A binder for the lysozyme inhibitor LprI N-terminal domain-containing protein of the Rhizobium/Agrobacterium group faced a problem of mixed chemistry. The site was a largely helical surface where nonpolar side chains lay among acidic and basic ones, and covering a charged group costs energy unless a partner replaces the water it loses. All structures and changes in binding described here came from computation rather than measurement.

The target sequence: MTSKLAAILLSGTLATTLLAPNLATPAAAASFDCERTDLAPDEKVICDTRVLNDADVKMVTTFDILTSLLAMGNRDKLREEQSAWLKKRQACGGDAACLTGAYEERMKQLNEAYEGLSRPL

The starting binder, a 63-residue minibinder: MEELSSEEILAALEIIRGVLNSGNDREYVIEHLEEILEWMKENGFSEKAIELAERVLERYKRS

In silico complex, binder last:
């Protein structure tokens, strides 16, 4: 009963586990597995760069939701654009500036698809 | 996959609105999704709609 406070407080040795690299290490991007040993150059940079990691989570989440909301024709178009965009992303290789621009472009496309679906007056 | 219920549409719209308005703030999205999930449970949303929110939340937390 009383020991629980000591565990919380004296996580000083715990500092090695809580502060340890699992918090600082970019985890997985949401659209692919960063723990694979055969990552492509673009995938490697996305996994290692927090900003690109965040962009990937936002992109794939937006894409998945939109494909569930769009009618068949617009849904197929969005999927075709996703495939074409992925090829452009792969062509960036490990160039972080190129990758950043690719995600910005895709988010613009996805936002336009969202606005076409959900039109506030 | 073929047809969404009204509840699934509402859930999807609330989730994507938060995601698109978050900028790059992952913690904001996580907090937003936790609020949406709580709202859905309190209002008796379908299991399918709740699973959508839980899947997105897990993706954000895991990444």
């Amino acid at each position: 009963m009383t020991s629980k406070l000591a565990a919380i407080l004296l996580s000083g040795t715990l500092a090695t586990t809580l502060l340890a690299p699992n918090l600082a290490t970019p985890a997985a991007a949401a659209s692919f597995d960063c723990e694979r040993t055969d990552l492509a150059p673009d995938e490697k940079v996305i996994c290692d760069t927090r900003v690109l990691n965040d962009a990937d989570v936002k992109m794939v989440t937006t894409f998945d939701i939109l494909t569930s909301l769009l009618a068949m024709g617009n849904r197929d178009k969005l999927r075709e654009e996703q495939s074409a965009w992925l090829k452009k992303r792969q062509a960036c290789g490990g160039d972080a500036a190129c990758l950043t621009g690719a995600y910005e472009e895709r988010m613009k496309q996805l936002n336009e698809a969202y606005e076409g679906l959900s039109r506030p007056l | 996959m073929e047809e969404l219920s009204s509840e699934e549409i509402l859930a999807a719209l609330e989730i994507i609105r938060g995601v698109l308005n978050s900028g790059n703030d992952r913690e904001y999205v996580i907090e937003h999704l936790e609020e949406i999930l709580e709202w859905m449970k309190e209002n008796g949303f379908s299991e399918k709609a709740i699973e959508l929110a839980e899947r997105v939340l897990e993706r954000y937390k895991r990444s």

Each candidate carried two swaps in the binder and was compared with the parent, the best design up to that point.

## Candidate 1: R59I and S63K

Binder R59, in helix 3, lay against target A30, V57 and V60, hydrogen-bonded to T61 and formed a salt bridge with D64. The terminal S63 only grazed the target around A28 and N53. Computed against the parent, R59I with S63K was about flat for binding, and the parent stayed.

I59 retained only the contact with target V57, and K63 found no steady partner. The salt bridge thus seemed dispensable in this pairing, perhaps because nonpolar contact partly made up for it.

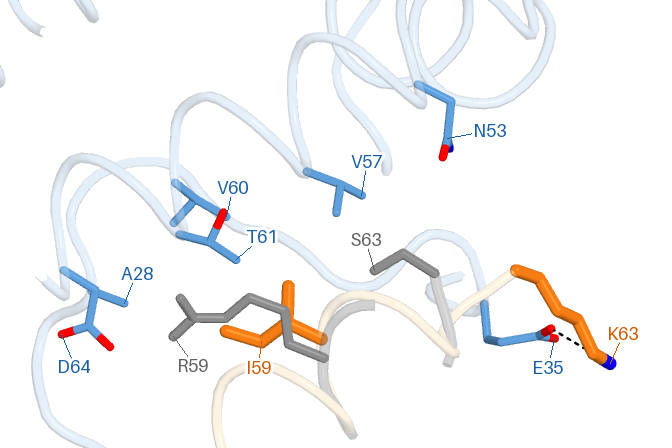
R59I and S63K near target V57, T61 and D64, with old side chains gray, new ones orange and target residues blue. In every panel, a dashed line is a polar contact in that particular model; the text follows the consensus of the predictions, so the two can differ.

## Candidate 2: L20Y and Y60K

Binder L20, in helix 1, rested on target Y114, while Y60, in helix 3, covered target V57 and T61. The variant was predicted to lose much of its affinity.

No reliable bound arrangement emerged. Tyrosine may have crowded position 20, or lysine may have been a poor substitute for the ring at 60, but the pair could not separate these effects.

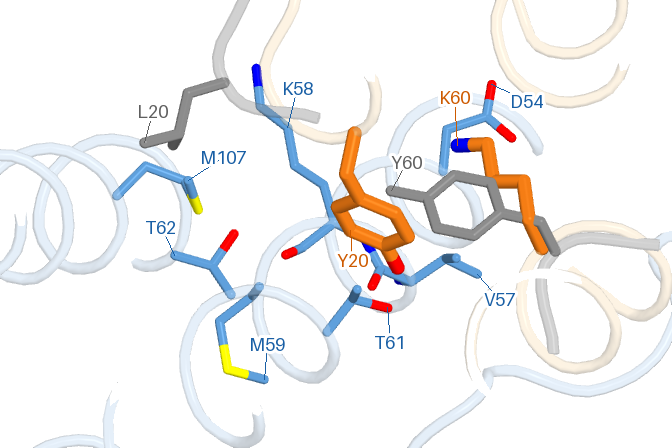
L20Y and Y60K laid onto the parent's pose, near target V57, K58, T61 and M107.

## Candidate 3: R59S and S63I

These swaps replaced binder R59, the partner of target V57, V60, T61 and D64, and the lightly engaged S63. The variant was expected to bind far more weakly than the parent.

The model could not place it with confidence. Unlike isoleucine, serine at 59 offered almost no nonpolar surface to the target's valines, a plausible cause, although I63 may also have contributed.

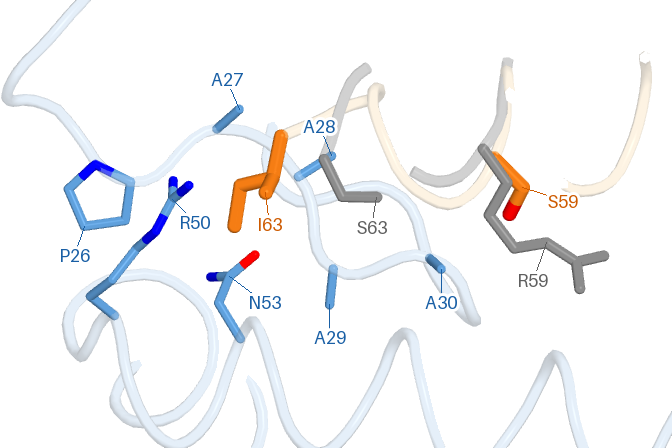
R59S and S63I laid onto the parent's pose, near target A28, A30, R50 and N53.

## Candidate 4: I9R and N24L

Binder I9, in helix 1, leaned on target L69, and N24, in the following loop, brushed target D54. Together the swaps raised predicted affinity, and this candidate became the parent.

R9 still lay against target L69 and added a hydrogen bond to its backbone, illustrating how arginine can use both its hydrocarbon stem and its polar tip. L24 settled against target D54 and A55. Either addition could have produced the gain.

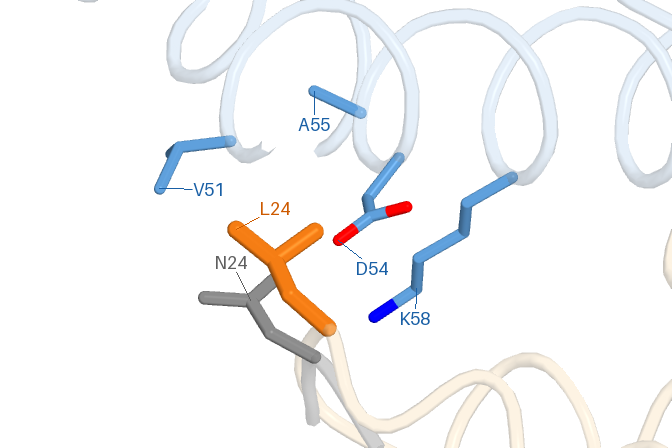
N24L beside target V51, D54, A55 and K58.

## Candidate 5: S22P and R59E

Binder S22, at the end of helix 1, made slight contact with target K58, while R59 still paired with target D64. The model suggested that the swaps severely hindered recognition of the target.

No trustworthy complex was found. Glutamate at 59 would have faced the like charge of target D64, and proline, lacking a backbone NH, may have disturbed the end of the helix.

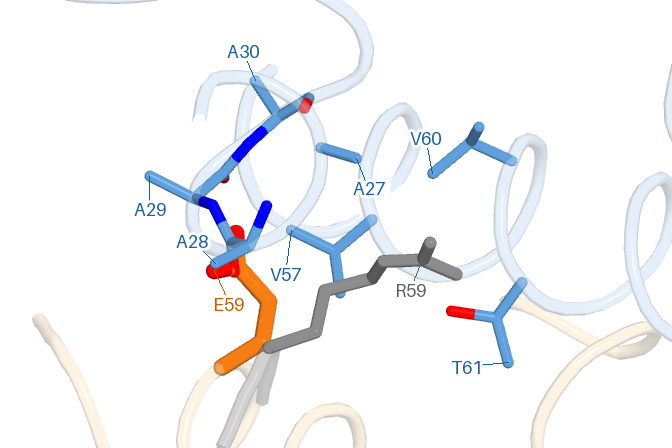
R59E laid onto the parent's pose, near target A30, V57, V60 and T61.

## Candidate 6: R17K and V56I

Binder R17, in helix 1, skimmed target Y114, and V56, in helix 3, sat against target T61. When binding was modelled, the result was a loss relative to the parent.

K17 stayed marginal, while I56 met target I65 instead of T61. The extra carbon may have spoiled a close fit between helices, though the effect of K17 could not be excluded.

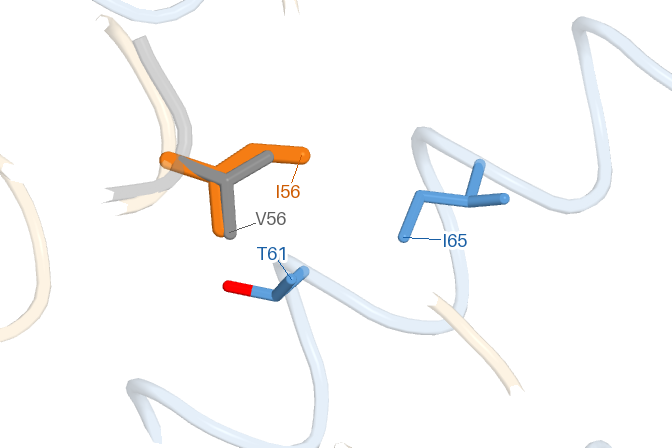
V56I near target T61 and I65, with the parent laid onto the new pose.

## Candidate 7: I16E and R59K

Binder I16, in helix 1, nestled among target T62, I65, L66 and Y114, and R59 reached target T61 and D64. The computed effect was strongly negative for binding.

There was no dependable pose to inspect. Burying glutamate in a mostly nonpolar hollow was the likeliest problem. Lysine preserved the charge at 59, but that did not establish that it could replace arginine.

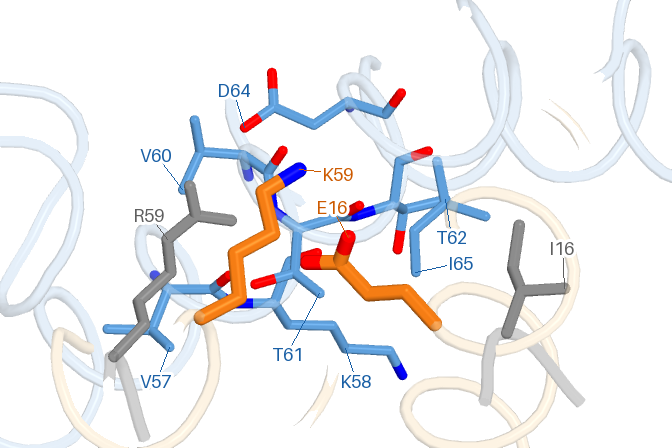
I16E and R59K laid onto the parent's pose, near target T61, T62, D64 and I65.

## Candidate 8: V19A and R62S

In the parent, binder V19, in helix 1, lightly touched target K58, T61 and T62, and R62, in helix 3, just reached target A28. The variant was predicted to suffer a large drop in affinity.

Its placement was uncertain, and such faint contacts did not explain so large a loss. Valine may have filled space or supported the binder's fold in a way alanine could not.

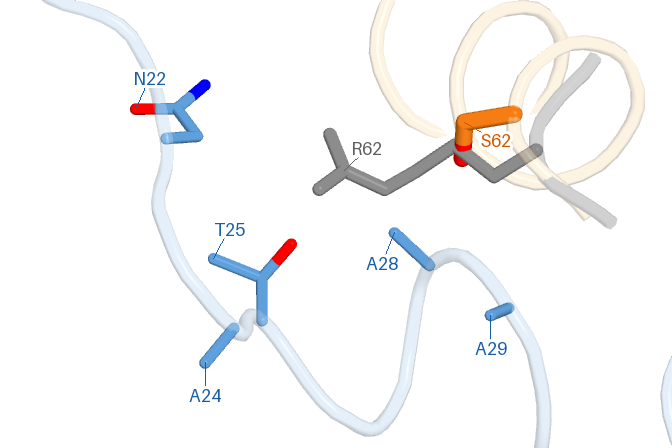
R62S laid onto the parent's pose, near target T25, A28 and A29.

## Candidate 9: R59E and R62F

Binder R59 lay across target V57 and V60 with its tip at T61 and D64, whereas R62 only grazed target A28. Far weaker binding than the parent's was expected of this variant.

The model settled on no convincing complex. R59E had now fared badly with different companions, which strengthened the inference that an acid was unwelcome beside target D64.

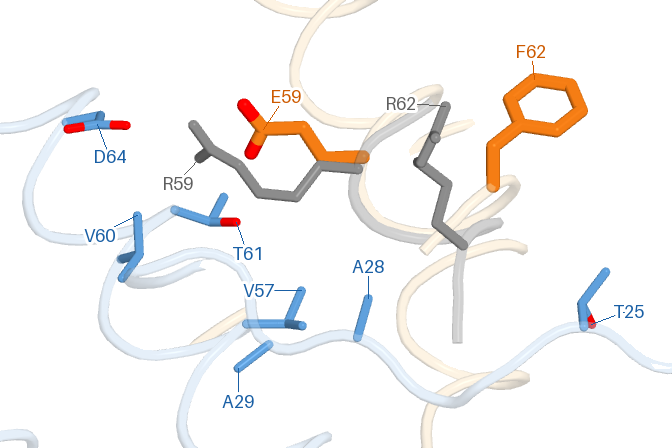
R59E and R62F near target A28, V57, T61 and D64.

## Candidate 10: R62E and S63P

At the binder's C-terminus, R62 brushed target A28 and S63 brushed target N53. These swaps lowered predicted affinity.

E62 rested against target A29, and P63 had no lasting contact. The small changes in contact gave no clear reason for the loss.

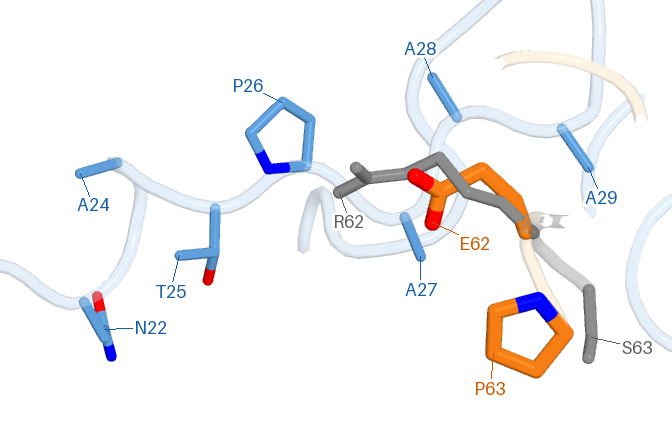
R62E and S63P near target P26, A27, A28 and A29.

## Candidate 11: L24R and R59F

Binder L24 covered target D54 and A55, and R59 made its polar bonds to target T61 and D64. The model suggested that the pair hindered recognition.

The binder shifted, bringing R24 to target V51 and binder V19 against target K58. F59 lay on target A30, V57 and V60 but made no polar bonds. Since isoleucine had been tolerated at 59, losing those bonds was probably not the whole explanation, and the bulky ring or the loss of L24 may have mattered.

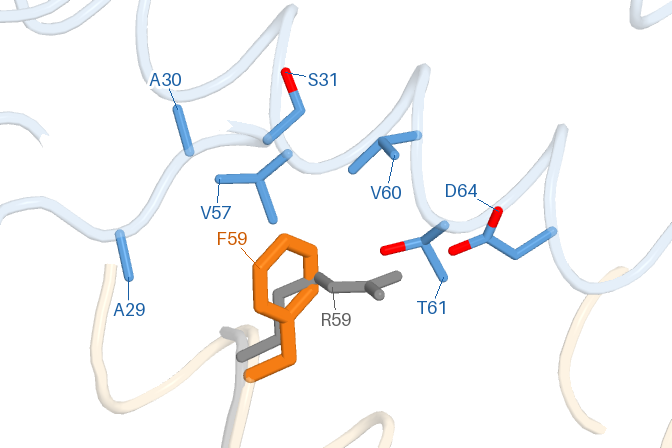
R59F near target A30, V57, V60, T61 and D64.

## Candidate 12: I16L and N21D

Binder I16 occupied the hollow formed by target T62, I65, L66 and Y114, while N21, also in helix 1, had no steady target contact. Modelled binding showed a gain over the parent, and both swaps were carried forward.

L16 touched the same residues and D21 remained unengaged, so the contacts did not account for the gain. Leucine may have fitted better or steadied the helix, which it favors more than isoleucine does, but D21 could have acted indirectly.

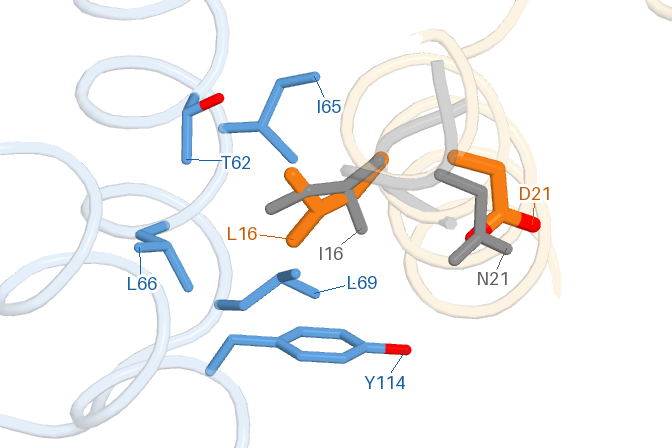
I16L and N21D near target T62, I65, L66 and Y114.

## Candidate 13: L4F and L20M

Binder L4, in the N-terminal loop, rested on target S68, and L20 on target Y114. Computed against the new parent, the pair was negative for binding.

F4 extended to target L69, and M20 added target M107 and N111. Touching more residues did not ensure a better fit, possibly because flexible methionine was costly to hold in place or the ring sat awkwardly.

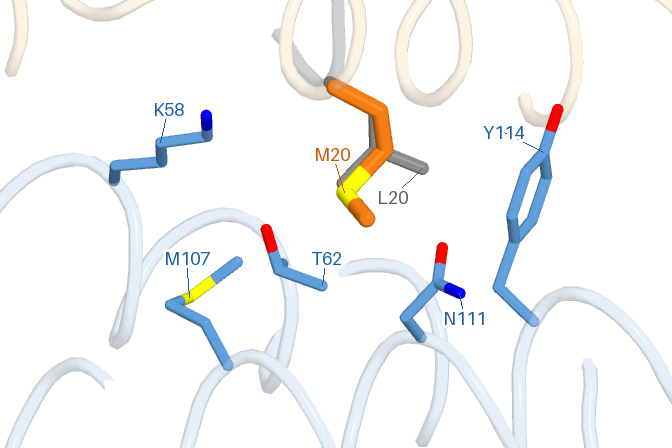
L20M near target M107, N111 and Y114.

## Candidate 14: M1G and R62A

Neither binder M1, at the N-terminus, nor R62 held a steady contact with the target in this parent. The variant was predicted to gain affinity and became the next parent.

G1 remained free, A62 grazed target A29, and binder R26 gained contact with target V57. Trimming long, unengaged side chains may have let the binder settle, though the contacts offered little direct explanation.

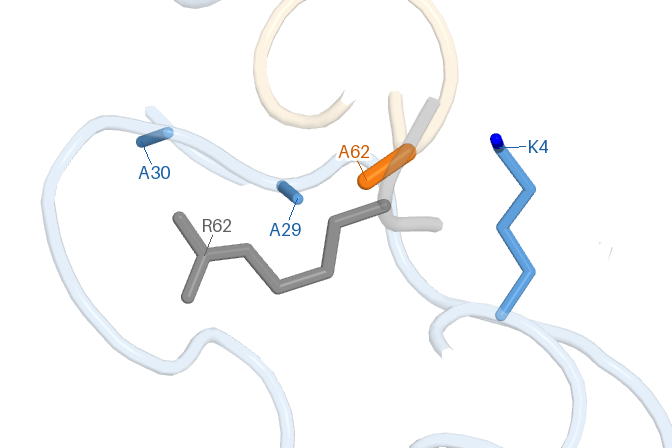
R62A near target A29 and A30.

## Candidate 15: A12L and S63A

Binder A12, in helix 1, sat against target L69, and S63 now rested on target A28. The variant was expected to bind more weakly than the parent.

L12 still met target L69, A63 only skimmed target N53, and binder V56 picked up target I65. Leucine may have been too large for its place, or the lost A28 contact may have mattered.

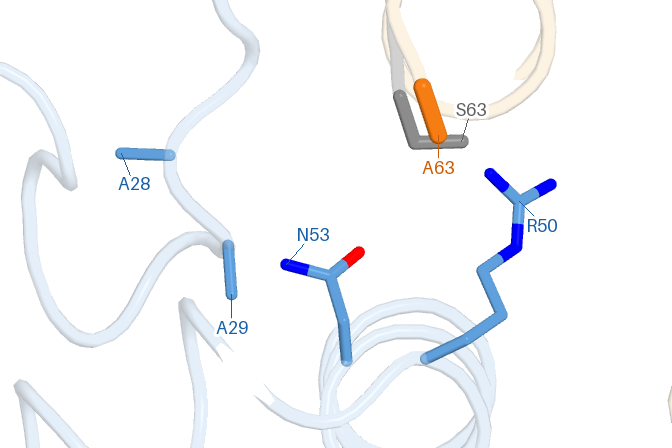
S63A near target A28, A29, R50 and N53.

## Candidate 16: R17L and L20S

Binder R17 lay at the fringe of target Y114, while L20 pressed against it. These swaps sharply lowered predicted affinity.

No credible bound pose remained. Serine probably left the aromatic ring poorly covered. Tyrosine, methionine and serine at 20 had all accompanied losses, suggesting a preference for leucine, although none was tested alone.

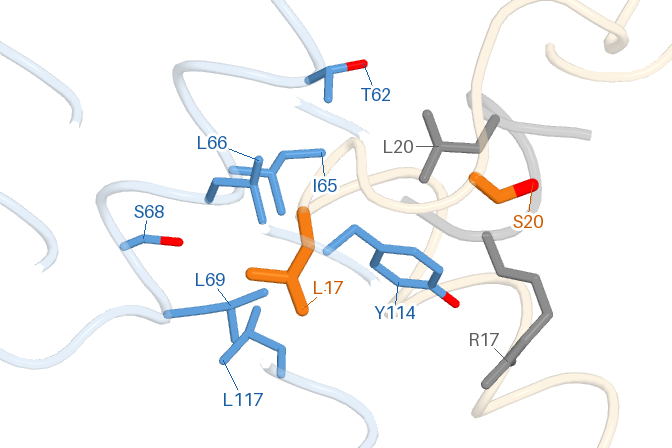
R17L and L20S laid onto the parent's pose, near target L66, Y114 and L117.

## Candidate 17: L13K and S63A

Binder L13, in helix 1, lay against target L69, and S63 against target A28. The model suggested that the swaps hindered recognition.

K13 kept the contact with target L69 but brought a charge to a nonpolar spot. A63 only brushed target A28 and R50, and binder V56 again met target I65. The repeated pattern cast suspicion on S63A without clearing its companions.

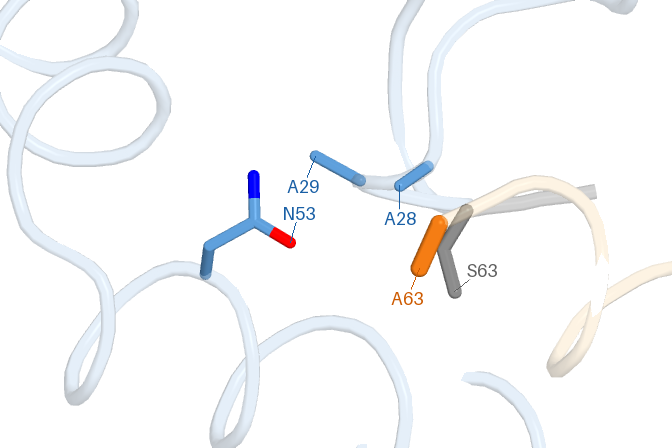
S63A near target A28, A29 and N53.

## What the target asked of a binder

Candidate 14 was the best design overall, with a confidently modelled interface and far better predicted binding than the start. It carried M1G, I9R, I16L, N21D, N24L and R62A.

The final sequence: GEELSSEERLAALEILRGVLDSGLDREYVIEHLEEILEWMKENGFSEKAIELAERVLERYKAS

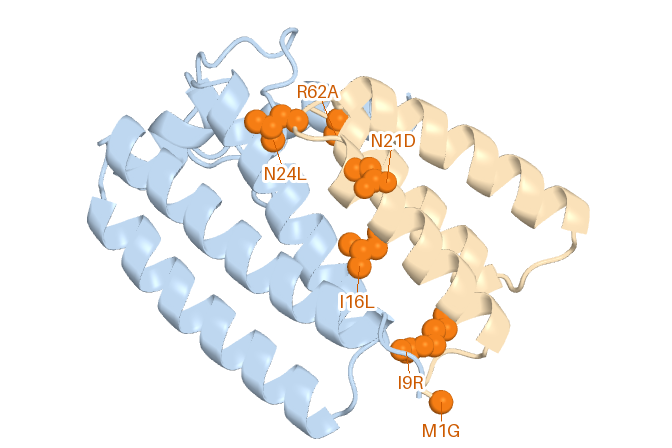
The whole final complex, with the target pale blue, the binder pale orange and side chains changed from the start as orange spheres.

The predictions favored a nonpolar face on binder helix 1, with L16 among target T62, I65, L66 and Y114, L20 on Y114, I15 on I65 and V19 on T61. Binder A12 and L13 covered target L69, R9 bonded to its backbone, and L4 rested on target S68.

Toward the charged end of the site, the favored design placed binder L24 over target D54 and A55, bonded the backbone of G23 to target K58, and paired R26 with target D54 and N53, despite the nearby positive charge of target R50. In helix 3, V56 covered target T61 and Y60 covered V57 and T61. Position 59 suited arginine, which combined nonpolar contact with bonds to target T61 and D64, although isoleucine was tolerated in one pairing. The tail fared best with A62 and S63.

With the caution that every swap had a companion, the predictions argued against acids at binder positions 16 and 59, small side chains at 19, 20 and 59, lysine at 13 and 60, and extra bulk at 4, 12, 20 and 56.